The target is a retropepsin-like aspartic protease, or possibly one domain of it, from an uncultured Duncaniella species: MTYKAYTLNLGRCPQSVISDIWVDYPLNPDTVLMPDDAVKCRGKWDTGCNMTCISPTVANSLCLPPGRHIEVKTPHGTTTSTNTVFVSLKIPNGQILPSVEVCIAHMVDADMLIGMDVISLGDFALTRNKYGEMIMSICMPPMMTVDFNPVAAEVNNGRL

The starting design is a 64-residue minibinder: SLDVKIFDKDGKEVKDMKYFANPEFLKFRVEANGESVKIEYEKGQKIVPFKLNGKDYYAELEEV

A model of the two together, with the target as the first chain:
Amino acid sequence: MTYKAYTLNLGRCPQSVISDIWVDYPLNPDTVLMPDDAVKCRGKWDTGCNMTCISPTVANSLCLPPGRHIEVKTPHGTTTSTNTVFVSLKIPNGQILPSVEVCIAHMVDADMLIGMDVISLGDFALTRNKYGEMIMSICMPPMMTVDFNPVAAEVNNGRL
Amino acid sequence: SLDVKIFDKDGKEVKDMKYFANPEFLKFRVEANGESVKIEYEKGQKIVPFKLNGKDYYAELEEV
Repeated sequence: MTYKAYTLNLGRCPQSVISDIWVDYPLNPDTVLMPDDAVKCRGKWDTGCNMTCISPTVANSLCLPPGRHIEVKTPHGTTTSTNTVFVSLKIPNGQILPSVEVCIAHMVDADMLIGMDVISLGDFALTRNKYGEMIMSICMPPMMTVDFNPVAAEVNNGRL
Repeated sequence: SLDVKIFDKDGKEVKDMKYFANPEFLKFRVEANGESVKIEYEKGQKIVPFKLNGKDYYAELEEV
């Protein structure tokens, strides 16, 4: 089993978790390489998003076949509609997802929202180093479980 | 919108390829047999050569 990991130092006061991510036309399942002309995007990792989204500008630049038409509810309870497309994704850890259905949605300060459909494929951790800097790290497939409860209990009781 | 007709190197029209055009970005994509190529063109360009699956083709473009 091969583990693919990626780590990013976000600094002391990050506003969001943004990484590079590469997007292209869907690939055959046996593909191990992303084409050189894949679109390099600023991807915002968003656990509040169920389905990965790309901006209309990114979607249009790829000249993609249409996907599904779906209805989504806004946070204000109104219904709006959007289209989906299928894309290939290259995650910064080197993992290629050859065909992922993504929403087309407007977004601020990112080209793409990376949702739980992608996040849930592995481990996703936000922790701090000894300098107080926020460290984002992912691993696919999942490698480990983090549970602070027993460790905190041992520290608080003076046993560590 | 953009109409795209595809011809092989001998000038014979190829009708078994799909295309997806975005004239706002001066681009289109041609797909055949699970392979695709994204092709950029200049505004007003009528003839655009391209390769797909190691073979030469050209596209005739018409704004509609």

The site on the target includes a helical stretch (Pro56, Thr57, Asn60, Ser61 and Leu62), the loop from Cys63 to Pro66, and nearby Asp24 and Tyr25. All structures and binding outcomes here are computed, and none is measured. Each design is compared with the reference, the best design so far. At first that is the starting binder, which the model cannot reliably place on the target.

## Lys27Val and Arg29Tyr

Do Lys27Val and Arg29Tyr improve the binder's affinity? No, predicted affinity drops. Both remove positive charges from the binder's third strand, but with no dependable pose before or after, contacts cannot explain the decline.

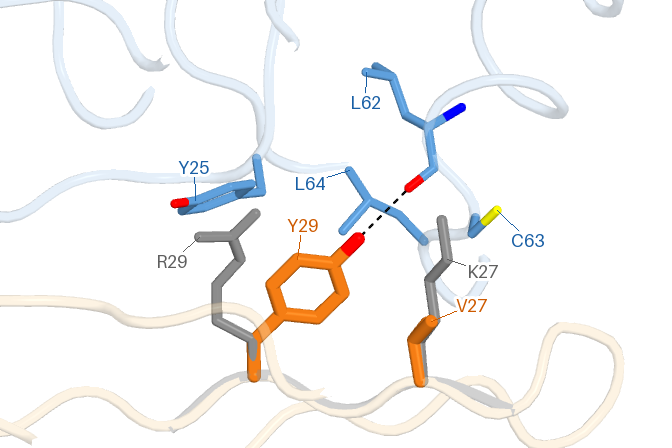
Lys27Val and Arg29Tyr near target Tyr25 and Leu62 to Leu64, with old side chains gray, new ones orange and target residues blue. The close-ups each come from a single predicted structure, whose polar contacts are dashed; the discussion ignores those that don't recur across predictions.

## Arg29Ile

Does Arg29Ile affect binding? It seems to: modelled binding weakens. A branched hydrocarbon replaces the long, charged side chain, and the binder's placement remains uncertain.

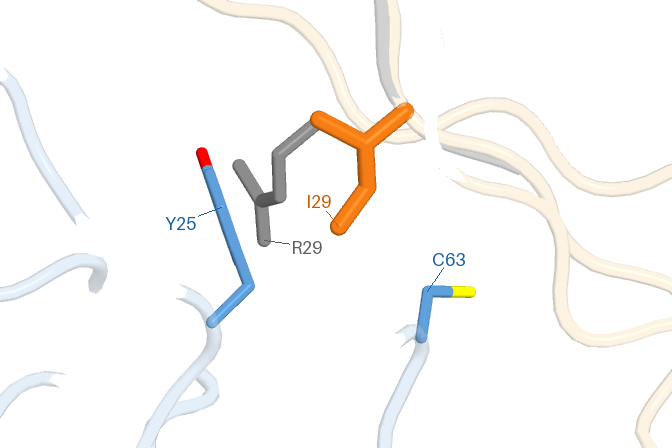
Arg29Ile with target Tyr25 and Cys63.

## Phe20Asp

How does binding shift with Phe20Asp? The prediction shifts downward. The second strand trades an aromatic ring for a small acid, again without a pose to interpret.

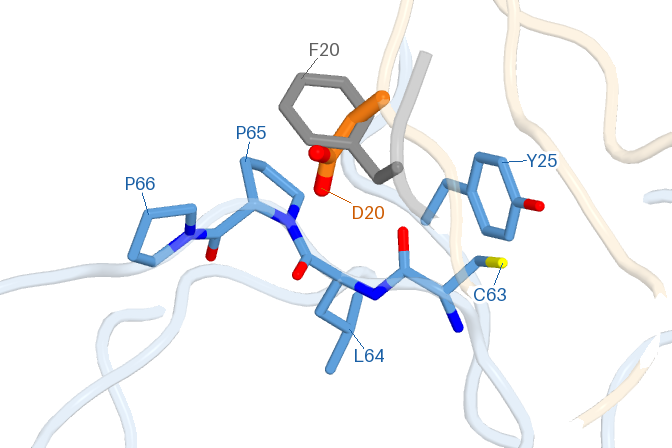
Phe20Asp with target Tyr25 and Cys63 to Pro66.

## Lys27Glu

Does Lys27Glu raise affinity? No, computed affinity falls. Reversing this charge leaves the binder without a convincing place to sit.

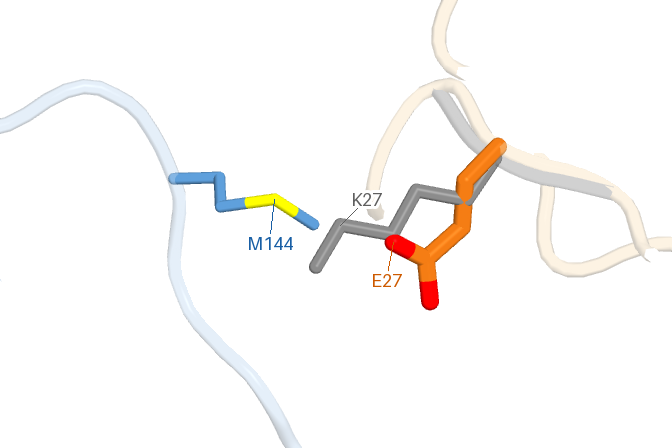
Lys27Glu with target Met144.

## Phe20Asp and Ser36Leu

Does pairing Phe20Asp with Ser36Leu make a difference? Yes, predicted binding is weaker than the reference's. Even with a hydrophobic leucine added on the fourth strand, no clear interface emerges.

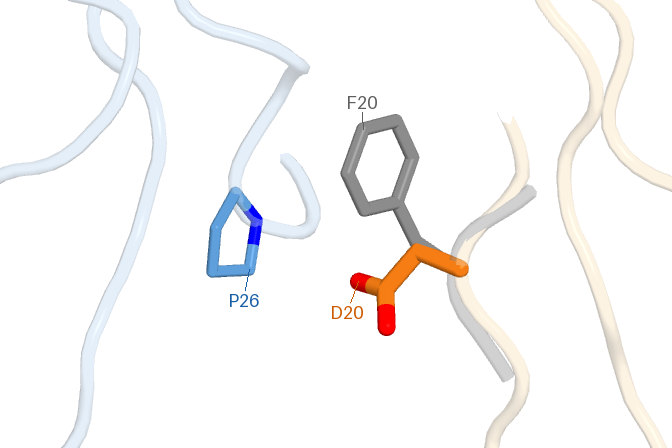
Phe20Asp with target Pro26.

## Asn22Ser and Lys27Leu

Which way do Asn22Ser and Lys27Leu move binding? Upward, in the prediction, and a credible pose appears. The binder's Ser22, in a loop, rests against target Asn60 and hydrogen bonds to its backbone. Leu27 packs against target Ser61 and Cys63.

A short hydroxyl side chain plausibly suits a close approach to the helix, and leucine can cover its end without burying a charge. The mutations arrive together, so neither can take the credit alone. This design becomes the reference.

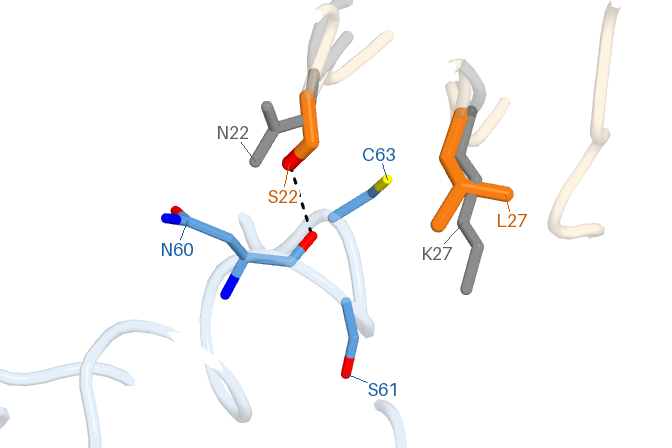
Asn22Ser and Lys27Leu with target Asn60, Ser61 and Cys63.

## Phe20Val and Arg29Met

Do Phe20Val and Arg29Met improve affinity? No, predicted affinity drops sharply, and the pose dissolves. In the reference, the binder's Phe20 lies against target Leu64, Pro65 and Pro66. Its Arg29 forms a salt bridge with target Asp24, leans on Tyr25 and hydrogen bonds to the Leu62 backbone. Valine offers less surface and methionine no charge, but this design cannot separate their effects.

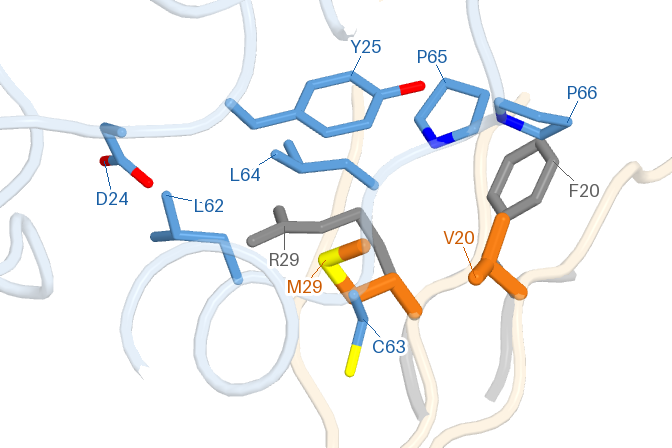
Phe20Val and Arg29Met with target Asp24, Tyr25 and Leu62 to Pro66.

## Arg29Phe

Does Arg29Phe affect binding? It seems to: modelled binding is much weaker, with no reliable pose. A phenyl ring could in principle pack against target Tyr25, but it cannot pair with Asp24 or donate a hydrogen bond to Leu62. Those polar interactions probably matter.

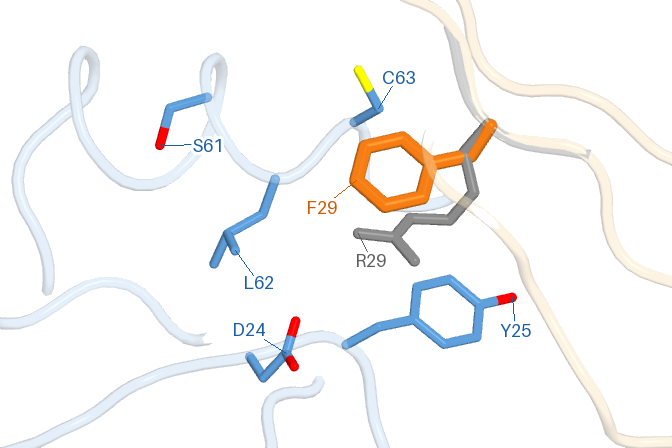
Arg29Phe with target Asp24, Tyr25 and Ser61 to Cys63.

## Leu27Phe

How does binding shift with Leu27Phe? The prediction shifts far downward, and the binder's position becomes uncertain. Phenylalanine is hydrophobic too, but its rigid ring may not fit where leucine meets target Ser61 and Cys63.

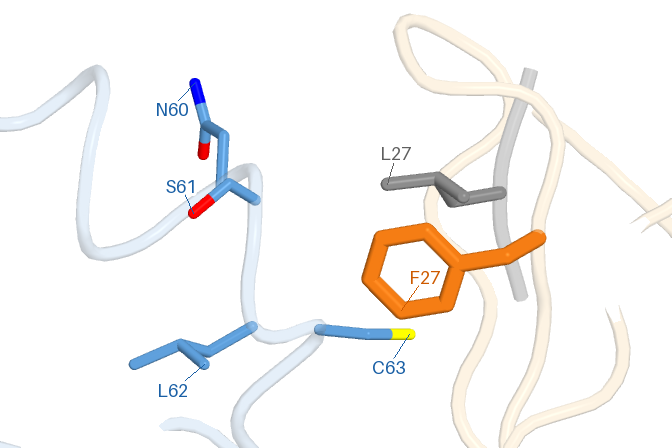
Leu27Phe with target Asn60 to Cys63.

## Leu27Trp

Does Leu27Trp increase affinity? No, computed affinity falls steeply. This larger ring also leaves no trustworthy pose, which suggests that room beside target Ser61 and Cys63 is limited.

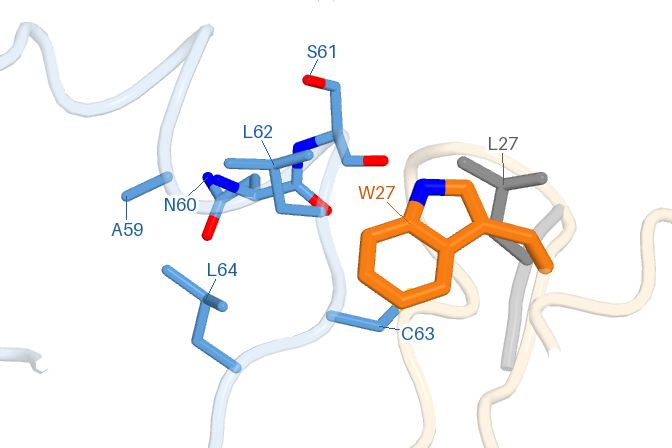
Leu27Trp with target Ala59 to Leu64.

## Arg29Met

Does Arg29Met alone change binding? Yes, predicted binding weakens greatly, and the pose is lost even with the binder's Phe20 intact. Methionine is long and flexible like arginine, so the likely missing piece is the charged tip that engages target Asp24 and the Leu62 backbone.

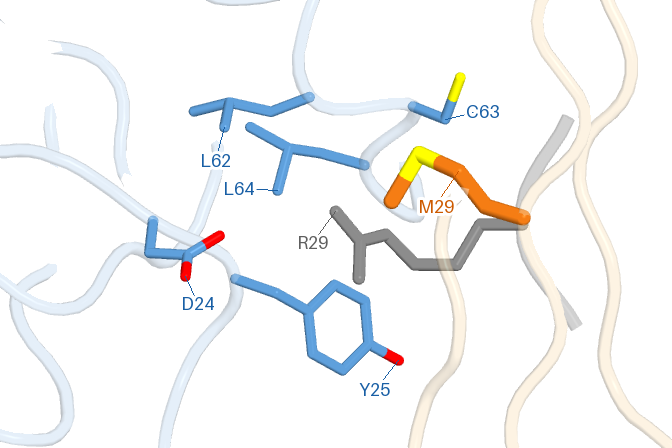
Arg29Met with target Asp24, Tyr25 and Leu62 to Leu64.

## Phe20Tyr

What does Phe20Tyr do to binding? The prediction moves up. Tyrosine keeps phenylalanine's packing against target Leu64, Pro65 and Pro66, as one might expect given how well aromatic faces sit on proline rings. Elsewhere, the binder's Glu31 gains a hydrogen bond to target Tyr25. The added hydroxyl shows no hydrogen bond of its own to the target, so the benefit may be indirect. Tyr20 joins the reference.

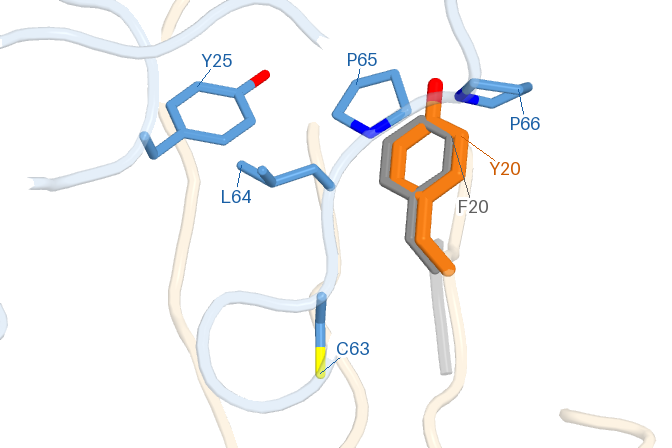
Phe20Tyr with target Tyr25 and Cys63 to Pro66.

## Tyr20Phe and Ser22Gly

Do Tyr20Phe and Ser22Gly improve affinity? No, predicted affinity plunges, and the binder no longer docks convincingly. The earlier reference holds its pose with Phe20 and differs from this design only at position 22, which points to the glycine. It removes the serine side chain that meets target Asn60 and may also loosen the binder's loop.

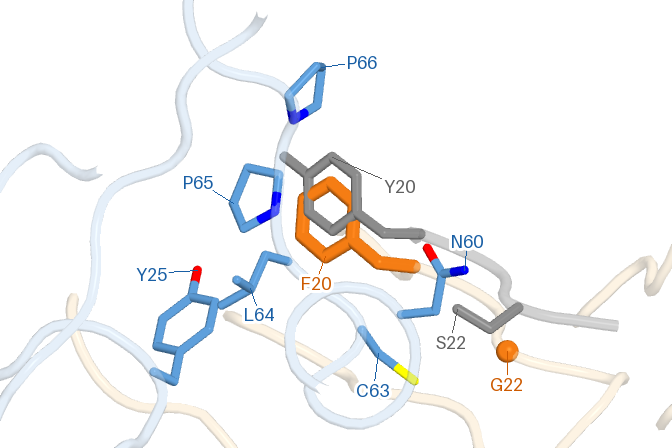
Tyr20Phe and Ser22Gly with target Tyr25, Asn60 and Cys63 to Pro66.

## Leu26Pro

Does Leu26Pro affect binding? It seems to: modelled binding strengthens greatly. Neither leucine nor proline makes lasting contact with the target from this loop position, and the gains come from its neighbors. The binder's Pro23 now packs against target Asn60, and its Glu24 hydrogen bonds to Thr57 and Asn60.

Proline restricts the backbone, so it may hold the loop in a shape that matches the target's helix. The reference now carries Pro26 as well.

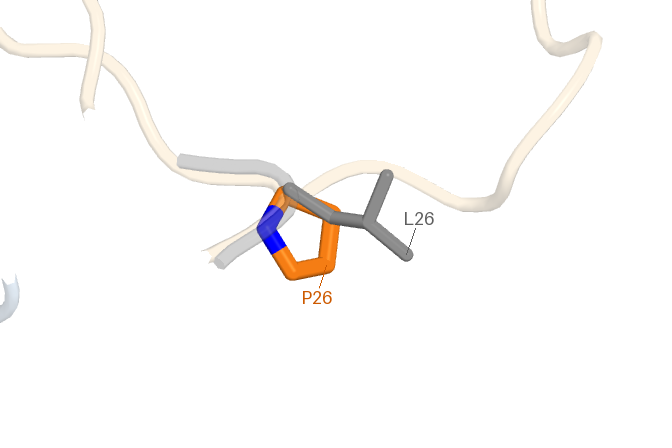
Leu26Pro, with no target residue near enough to draw.

## Tyr20Arg

How does binding shift with Tyr20Arg? The prediction shifts downward. Arginine hydrogen bonds to target Tyr25 and still touches Pro65, but gives up tyrosine's packing against Leu64 and Pro66. The binder also loses Leu27's contact with target Ser61, along with hydrogen bonds from Arg29 to the Cys63 backbone and from Lys38 to the Ser61 backbone. A broad ring appears to seat the binder better than a flexible, charged chain.

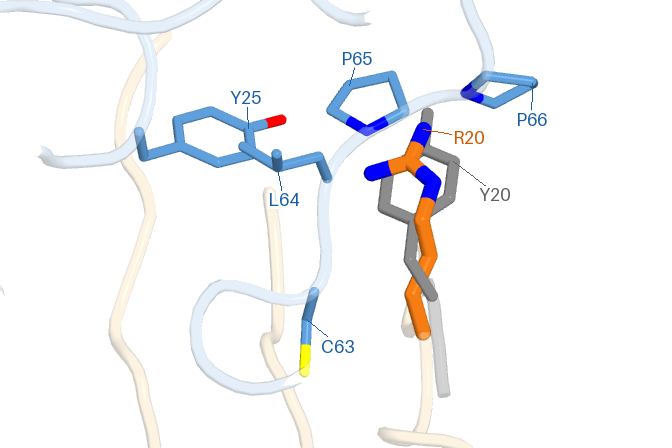
Tyr20Arg with target Tyr25 and Cys63 to Pro66.

## Arg29Met and Lys38Ala

Do Arg29Met and Lys38Ala raise affinity? No, computed affinity drops a long way, and the binder takes a different pose. In the reference, Arg29 pairs with target Asp24 and bonds to the Leu62 and Cys63 backbones. Lys38, on the fourth strand, bonds to the Ser61 backbone and packs against Leu62.

Now Met29 lies against target Leu121, Met140 and Pro141, while Ala38 touches Leu97 and makes a backbone hydrogen bond with Ile96. Removing these hydrogen bond donors probably releases the original site. Arg29Met is damaging on its own in an earlier design, so Lys38Ala's share is unknown.

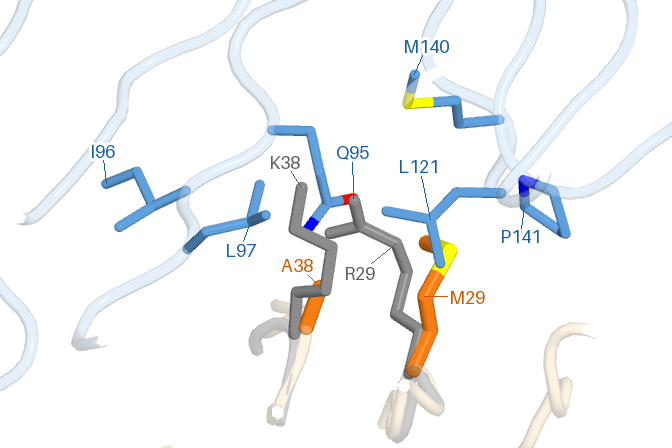
Arg29Met and Lys38Ala with target Gln95 to Leu97, Leu121, Met140 and Pro141.

## Leu27Phe with Tyr20 and Pro26

Does Leu27Phe affect binding in the current reference? It seems to: predicted binding is far weaker. Leucine's contact with target Ser61 gives way to an unresolved pose, so the ring appears to be a poor fit in this background too.

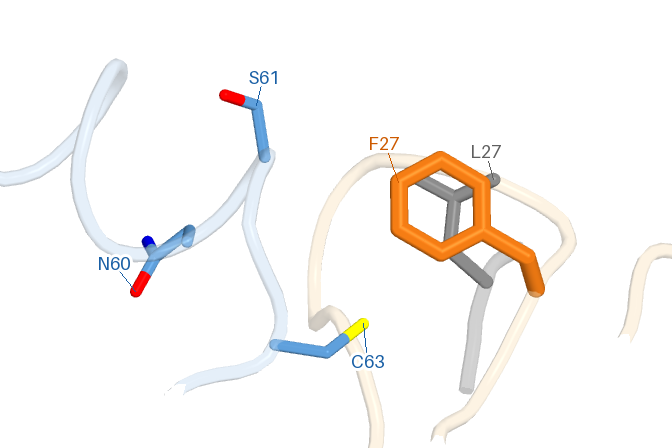
Leu27Phe with target Asn60, Ser61 and Cys63.

## Glu24Asp

Which way does Glu24Asp move binding? Downward, in the prediction. The binder's Glu24 packs against and hydrogen bonds to target Thr57 and Asn60, whereas aspartate keeps only the contacts with Asn60. The charge is the same, so the shorter reach is the likely cause.

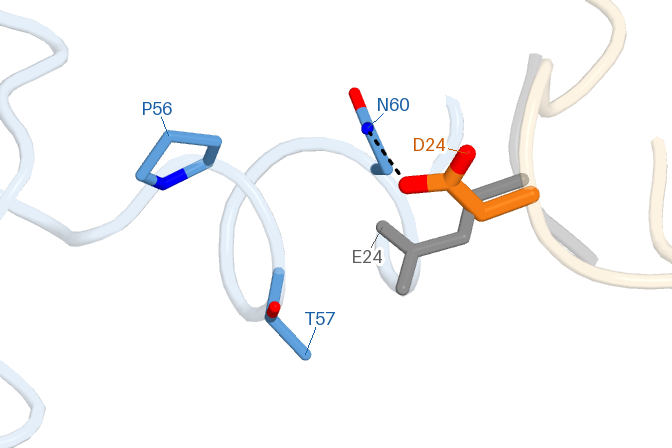
Glu24Asp with target Pro56, Thr57 and Asn60.

## What this target wants

The best design carries Phe20Tyr, Asn22Ser, Leu26Pro and Lys27Leu: SLDVKIFDKDGKEVKDMKYYASPEFPLFRVEANGESVKIEYEKGQKIVPFKLNGKDYYAELEEV

It is predicted to bind far better than the starting design, with a confidently modelled interface.

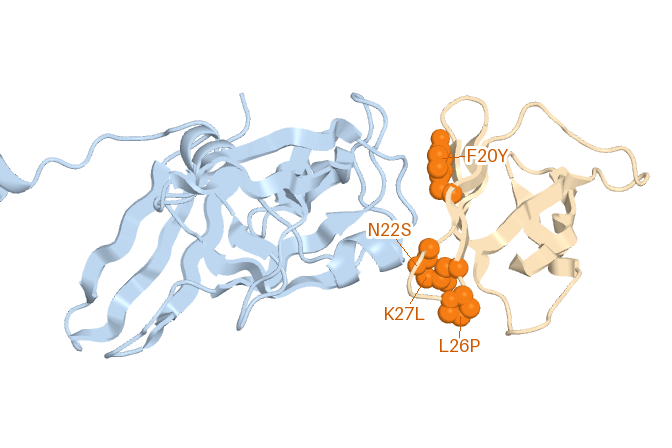
The final complex, with the target pale blue, the binder pale orange and side chains that differ from the start as orange spheres.

The predictions favor an aromatic ring at binder position 20, preferably tyrosine, over target Leu64 to Pro66. They favor arginine at 29, where it reaches target Asp24, Tyr25 and the backbones of Leu62 and Cys63. Along the target's helix, they favor serine at 22 against Asn60, glutamate at 24 to span Thr57 and Asn60, and leucine at 27 against Ser61. Proline at 26 appears to help by shaping the loop.

Other binder residues complete the modelled interface, though none is tested alone. Pro23, Phe25 and Lys38 meet the target's helix, while Glu31 and Ser36 meet target Tyr25.

The predictions argue against aromatic rings at 27, hydrophobic replacements for Arg29, arginine at 20, glycine at 22 and a shorter acid at 24.